# A nanobody on the helical face of FBFL15_1705: changes at the interface

## The covered surface

The target is the nucleoid-associated protein FBFL15_1705 from Flavobacterium branchiophilum, and the binder is a nanobody that covers one face of a helix and part of a nearby loop. Structures and outcomes alike are computed here, and nothing has been measured.

Target sequence: MDLMGMMGKLRDTQQKMEDTKKRLDQVLIDQKSSDGFLKVSVTANGSINSLTIAEALMEDKDQLEDYLILTINKALAEAKKVNQAEMDAVTKIDMPMMPGMEDLFK

Starting nanobody: QVQLQESGGGLVQAGGSLRLSCTVSGRTFSIKYMGWFRQAAGKGREFVAAMSWNGETTYHTDSVKGRFTISKDSAKNTMYLQMNSLKPEDTAVYYCAHANRLLGLVQQSGILNWGQGTQVTVSS

Residues are numbered sequentially along each chain, not by an antibody scheme. The target helix offers a mixed surface: acidic D62, E65 and D66, polar Q63, and Y67, I69 and L70 as greasier ground, with K74 further along. The loop adds S34 and F37.

In the starting model, binder R101 in CDR3 forms salt bridges with target D62, E65 and D66. Its neighbours L102 and L103 hydrogen-bond to D66 through their backbones and rest on Y67, I69 and L70. In CDR2, T57 touches F37, Q63 and Y67, while Y59 covers L70. Y33 in CDR1 hydrogen-bonds to Q63, and binder D62, in the framework, pairs with K74.

## CDR2 and CDR3 on the helix

The first design makes T57N+T58H in CDR2 and L102M in CDR3. It is less likely to bind than the start, by the model, and is dropped. T57 had contacts with F37, Q63 and Y67 plus a hydrogen bond to Q63; T58 only grazed the target; L102 lay on Y67 and L70. The model finds no trustworthy placement for the new trio, so its contacts cannot be read and no single change can be blamed.

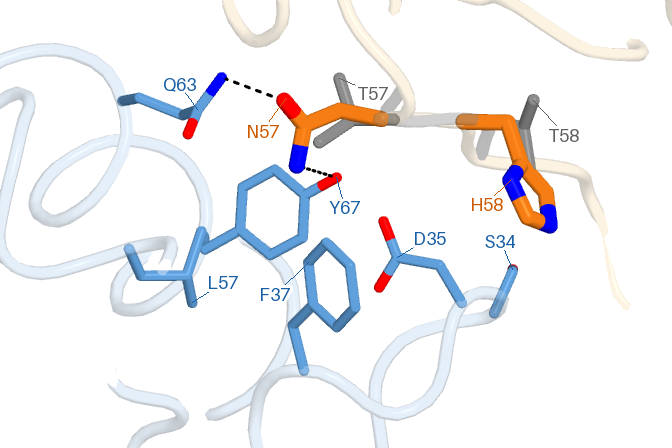
T57N and T58H on the binder, with old side chains in gray, new ones in orange, and target S34, D35, F37, L57, Q63 and Y67 in blue. The close-ups each come from a single predicted structure, whose polar contacts are dashed; a bond that most other predictions lack is treated as absent in the text.

Y33H+L103P alters CDR1 and CDR3 of the start. Predicted binding is far weaker, and the start remains the running best. Y33 had its hydrogen bond to Q63, and L103 had both a backbone hydrogen bond to D66 and contact with D66, I69 and L70. No reliable pose replaces them. Proline lacks the backbone N–H of other residues and restricts the chain, which may disturb this stretch, though Y33H could contribute too.

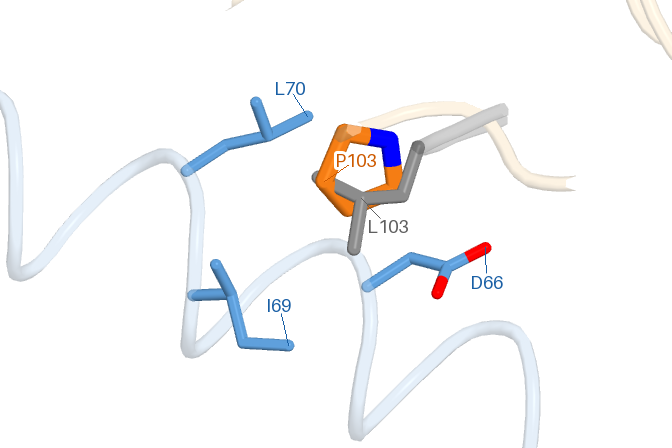
L103P, with target D66, I69 and L70.

S52K+T57F changes two CDR2 positions. The pair is superior to the start by the score and becomes the running best. S52 had no steady contact; K52 forms a salt bridge with D60 and a hydrogen bond to Q63. F57 gives up T57's hydrogen bond to Q63 and its contact with Y67, but keeps F37 and Q63 and adds A56 and L57. Y33 loses its hydrogen bond to Q63. A positive charge near D60 and a larger nonpolar side chain near L57 plausibly outweigh those losses, with the credit shared.

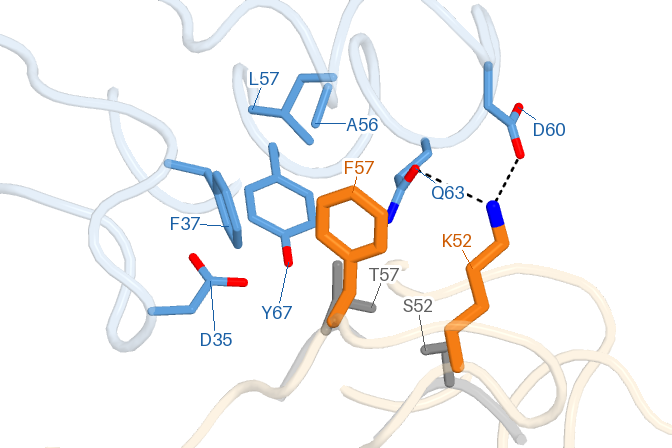
S52K and T57F, with target D35, F37, A56, L57, D60, Q63 and Y67.

## CDR2 beside D60 and F37, CDR3 beside L70

K52R, tested alone in CDR2, is predicted to be harmless: it scores about level with the running best, which stays as it is. R52 keeps both the salt bridge with D60 and the hydrogen bond to Q63, and Y33 regains its own bond to Q63. Lysine and arginine are both positively charged, which probably explains why the exchange matters so little.

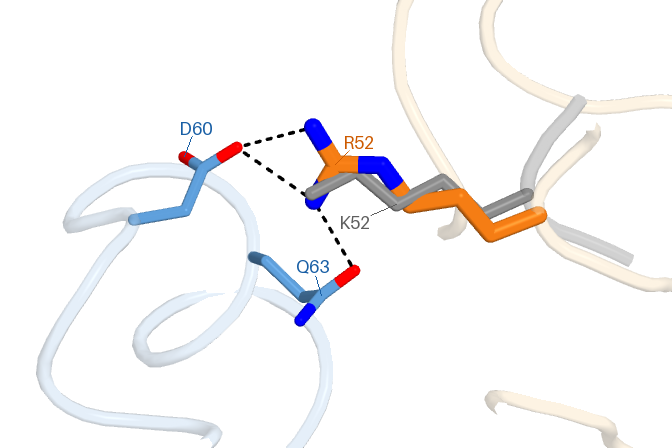
K52R, with target D60 and Q63.

F57D+Y59E places two acids in CDR2. By the model this design is much less likely to bind, and it is not kept. F57 had covered F37, A56, L57 and Q63, while Y59 had touched S33 and L70. With both replaced, the model offers no dependable pose. Charged side chains are poor substitutes for aromatic ones against nonpolar neighbours, a likely reason for the loss, though the two changes are not separated.

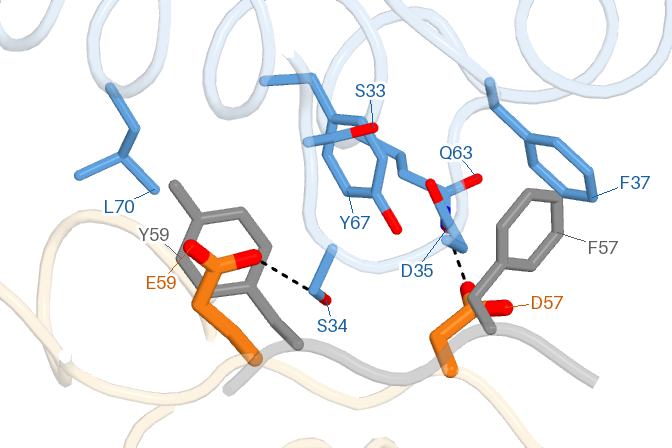
F57D and Y59E, with target S33, S34, D35, F37, Q63, Y67 and L70.

L102N+V106A turns to CDR3. The combination is predicted to be strongly harmful, and the running best stands. L102 had rested on Y67 and L70 while its backbone bonded to D66; V106 had also touched L70. The new placement is too uncertain to interpret. Asparagine is polar and alanine is small, so both probably cover L70 less well, but their shares in the loss are unknown.

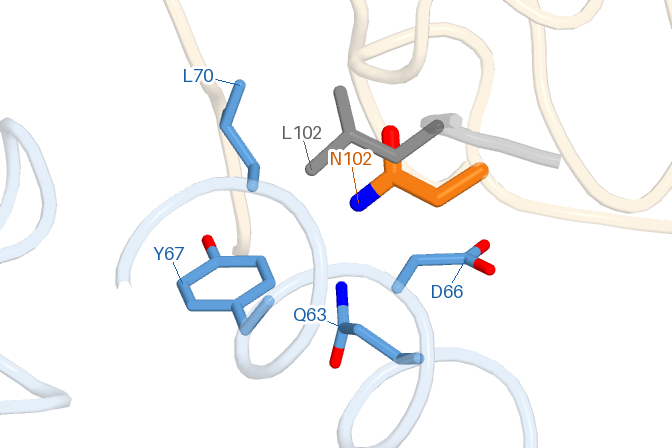
L102N, with target Q63, D66, Y67 and L70.

K52S+F57I revisits the CDR2 pair. Predicted binding is weaker than for the running best, and neither change is carried forward. S52 has no steady contact, so the salt bridge with D60 and the bond to Q63 disappear. I57 still meets F37 and Q63 and gains Y67, but leaves A56 and L57. Y33 recovers its hydrogen bond to Q63, evidently without making up the difference. Loss of the positive charge is one plausible cause; the smaller side chain at 57 is another.

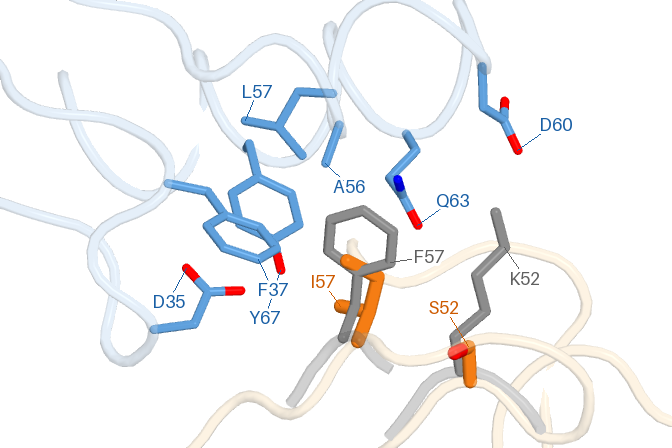
F57I and K52S, with target D35, F37, A56, L57, D60, Q63 and Y67.

## All three loops around Q63 and D66

Y33H+F57S+L102N changes one residue in each CDR. The result is far inferior by the score, so the running best is unchanged. In that running best, Y33 only grazes D60 and Q63, whereas F57 covers F37, A56, L57 and Q63, and L102 meets Y67 and L70. No pose for the triple change can be trusted. Small, polar serine probably cannot replace phenylalanine's nonpolar surface, but the other two changes also stand in the way of a clear verdict.

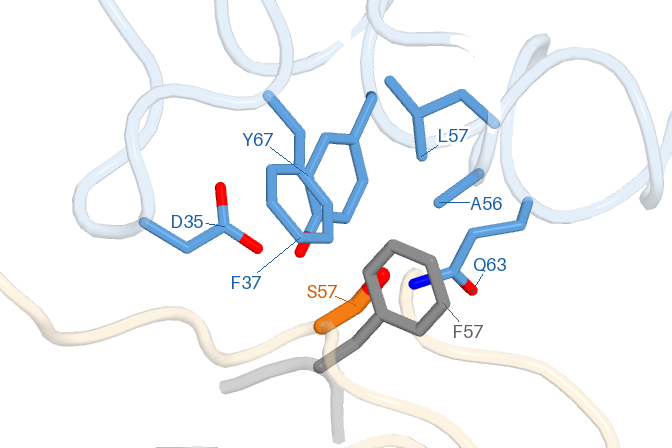
F57S, with target D35, F37, A56, L57, Q63 and Y67.

Y33A+L103E joins a CDR1 change to one in CDR3. This design is much less likely to bind, by the model, and is set aside. Y33 had made only light contact, while L103 lay against D66, I69 and L70 with a backbone bond to D66. The new arrangement is not modelled with confidence. Glutamate brings negative charge close to acidic D66, a probable source of repulsion, although Y33A is not ruled out as a contributor.

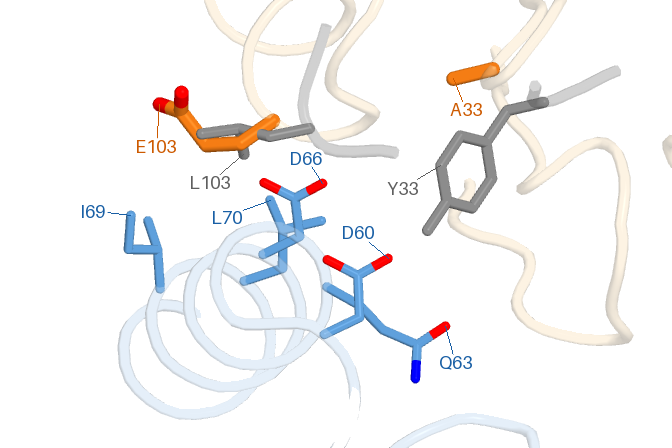
L103E and Y33A, with target D60, Q63, D66, I69 and L70.

Y59G+L103V trims one side chain in CDR2 and one in CDR3. Predicted binding drops sharply, and the running best is retained. G59 barely meets S34, abandoning S33 and L70. V103 still touches D66, I69 and L70 but loses the backbone bond to D66. Elsewhere, K52 loses its bond to Q63 and F57 loses F37 and A56, while L102 gains contact with D66. Glycine has no side chain with which to cover L70, which may account for part of the fall.

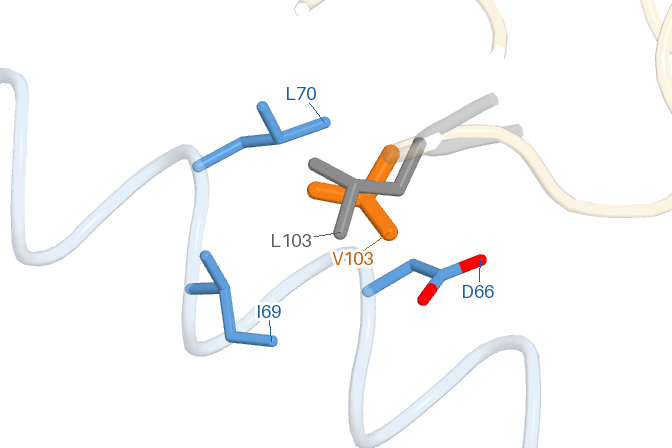
L103V, with target D66, I69 and L70.

## Position 59 and its neighbours

Y59W is a single CDR2 change. It is more likely to bind than the running best, by the model, and takes its place. Y59 touched S33 and L70; W59 keeps both and adds Y67. Tryptophan's larger aromatic surface is the likely reason, and here the gain belongs to one change alone.

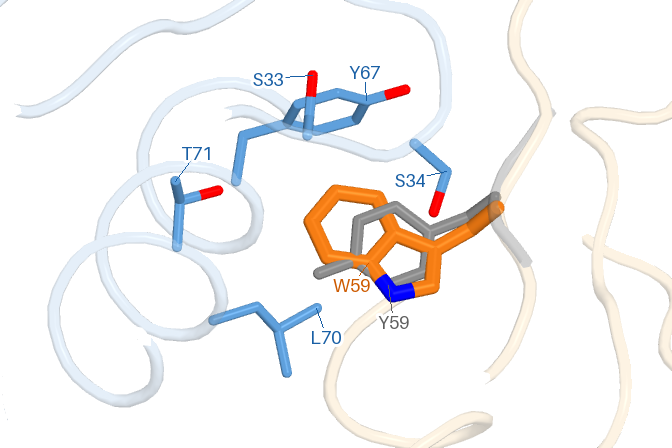
Y59W, with target S33, S34, Y67, L70 and T71.

E56F+W59F+L102Y spans CDR2 and CDR3. It is predicted to be very harmful, and W59 stays in the running best. F56 finds no steady contact, and F59 meets S34 instead of S33, Y67 and L70. Y102 keeps the backbone bond to D66 and the contacts with Y67 and L70, even adding D66. T58 loses its backbone bond to D35. The smaller ring at 59 may cover less of the helix, but three changes arrive together.

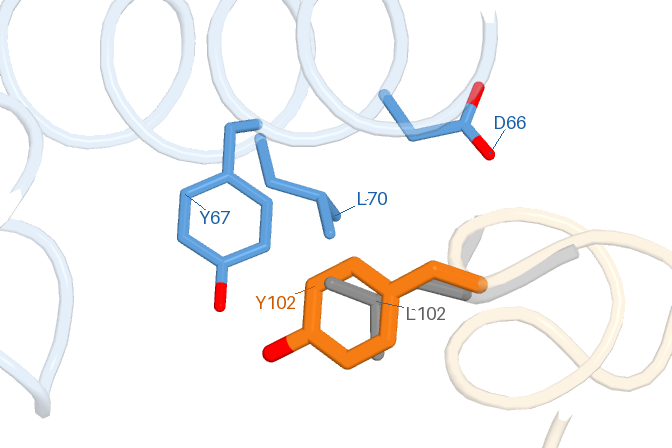
L102Y, with target D66, Y67 and L70.

T58Y+L102M+L103I also spans both loops. This trio is superior by the score and becomes the running best. Y58 keeps T58's backbone bond to D35 and adds contact with S34 and D35. M102 retains the backbone bond to D66 and contact with Y67 but leaves L70; I103 preserves all of L103's contacts. Around them, Y33 regains its bond to Q63, W59 reaches T71 and Q107 reaches L70. Tyrosine's greater size plausibly helps at 58, but the trio shares the credit.

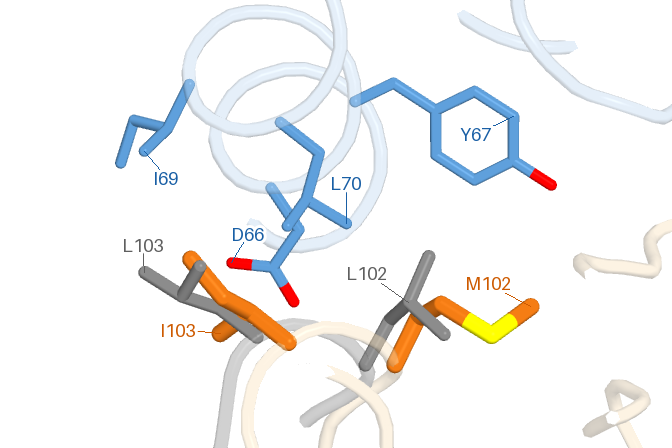
L103I and L102M, with target D66, Y67, I69 and L70.

## The CDR2 edge and the tail of CDR3

E56P+Q108G alters the edge of CDR2 and a CDR3 residue with no steady target contact. The pair is predicted to be neutral, so the running best is unchanged. P56 settles against F37, which E56 had only brushed, while G108 remains without contact. The extra touch on F37 apparently adds little.

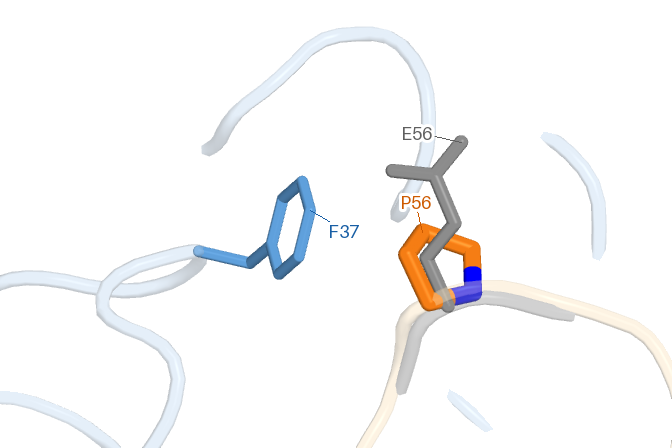
E56P, with target F37.

E56M+F57Y+W59H rewrites three CDR2 positions. Predicted binding is about equal, and the changes are not carried forward. M56 gains F37. Y57 keeps F37, L57, Q63 and Y67, and its side chain hydrogen-bonds to the backbones of A56 and L57. H59, however, only grazes S33's neighbour S34 and L70. Y33 gains contact with Q63 and Y58 a backbone bond to Y67, while K52 loses its bond to Q63 and Q107 leaves L70. Gains and losses seem to balance.

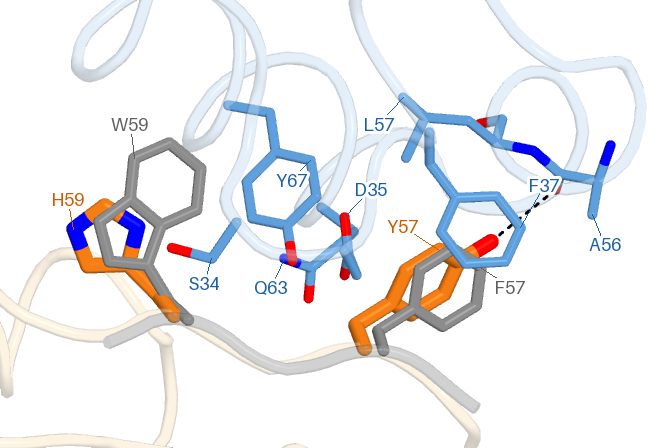
F57Y and W59H, with target S34, D35, F37, A56, L57, Q63 and Y67.

K52M+W59Y changes two CDR2 residues. The design is inferior by the score and is not kept. M52 touches Q63 and Y67 but has no salt bridge with D60, and Y59 retains only L70 of W59's contacts. The whole pose shifts: F57 moves from F37 and A56 toward S33 and L70, E56 gains a backbone bond to S34, and Y33 loses its bond to Q63. Uncharged methionine cannot replace lysine's charge, one likely factor beside the smaller ring at 59.

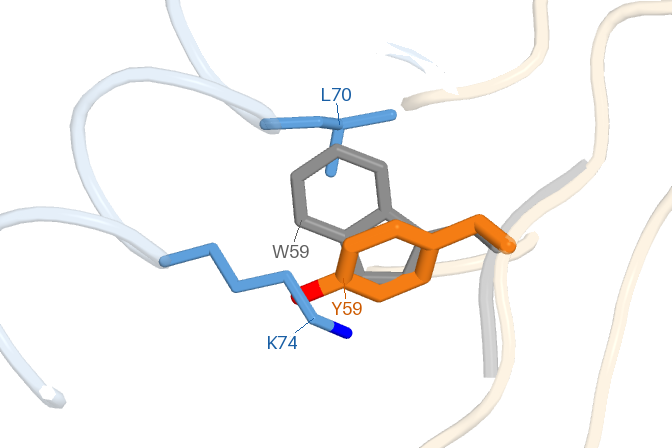
W59Y, with the old binder laid onto the new pose and target L70 and K74 shown.

## CDR3 along the acidic helix

Y58F+R101Q+I103V combines one CDR2 change with two in CDR3. It is much less likely to bind, by the model, and the running best holds. F58 keeps Y58's contacts. Q101 retains a hydrogen bond and contact with D66 but loses the salt bridges with E65 and D66 and every contact with target D62. V103 drops its backbone bond to D66 and its touch on I69, and M102 leaves Y67. Replacing a positive side chain with a neutral one beside three acids is a probable cause, but not an isolated one.

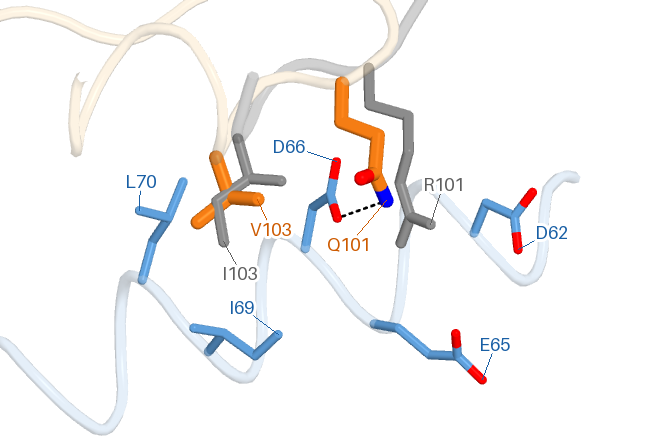
I103V and R101Q, with target D62, E65, D66, I69 and L70.

N100G+I111V alters two CDR3 residues that have no steady contact with the target. The pair is predicted to be harmless, with no real difference from the running best, which is kept. Neither new residue gains a contact, consistent with positions that lie away from the interface.

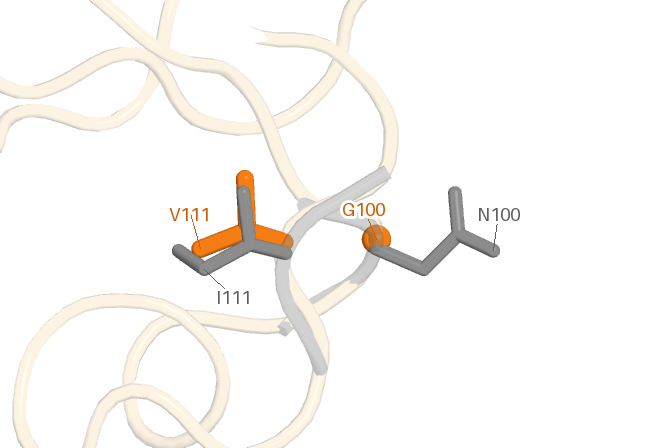
N100G and I111V, with no target residue close enough to be drawn.

The overall best is therefore the start with S52K, T57F, T58Y, Y59W, L102M and L103I. It is much more likely to bind than the start, by the model, though its predicted interface is only moderately certain.

Final nanobody: QVQLQESGGGLVQAGGSLRLSCTVSGRTFSIKYMGWFRQAAGKGREFVAAMKWNGEFYWHTDSVKGRFTISKDSAKNTMYLQMNSLKPEDTAVYYCAHANRMIGLVQQSGILNWGQGTQVTVSS

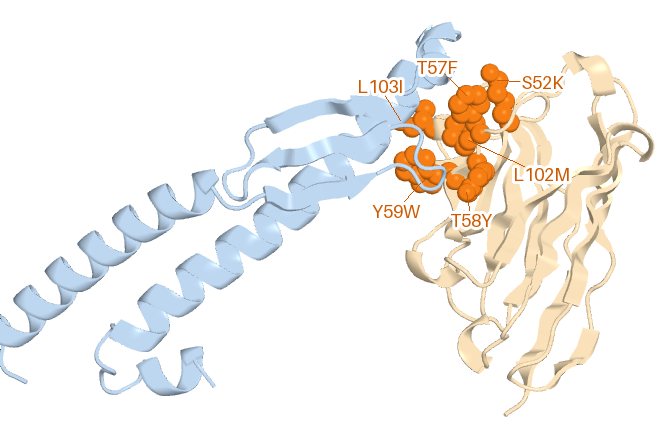
The whole final complex, with the target in pale blue, the binder in pale orange, and side chains that differ from the start as orange spheres.

## What this target wants from a binder

The predictions favor positive charge at two binder positions. At 52, lysine and arginine score alike beside D60, while designs with serine or methionine there fare worse. At 101, arginine faces target D62, E65 and D66; the one design that replaces it, with glutamine, falls far behind, though in company with other changes.

CDR2 favors broad aromatic side chains. At 57, phenylalanine sits in the running best and tyrosine is tolerated in combination, while designs with aspartate, serine or isoleucine lose ground. At 59, tryptophan over tyrosine is the clearest lesson, since that change was tested alone; histidine holds level only alongside other changes. Tyrosine at 58 belongs to a winning trio, so its own value is unproven.

In CDR3, positions 102 and 103 favor nonpolar side chains that keep their backbone bonds to D66. Methionine at 102 appears in both a losing and a winning combination, so context matters, and asparagine is best avoided. At 103, leucine and isoleucine keep that bond, whereas valine loses it in both designs that use it. Proline and glutamate there also accompany large losses.

Y33 is worth keeping cautiously, as designs that replace it do badly but always carry other changes. Positions 100, 108 and 111 appear free to vary, at least for the changes tried, and offer little direct purchase on the target.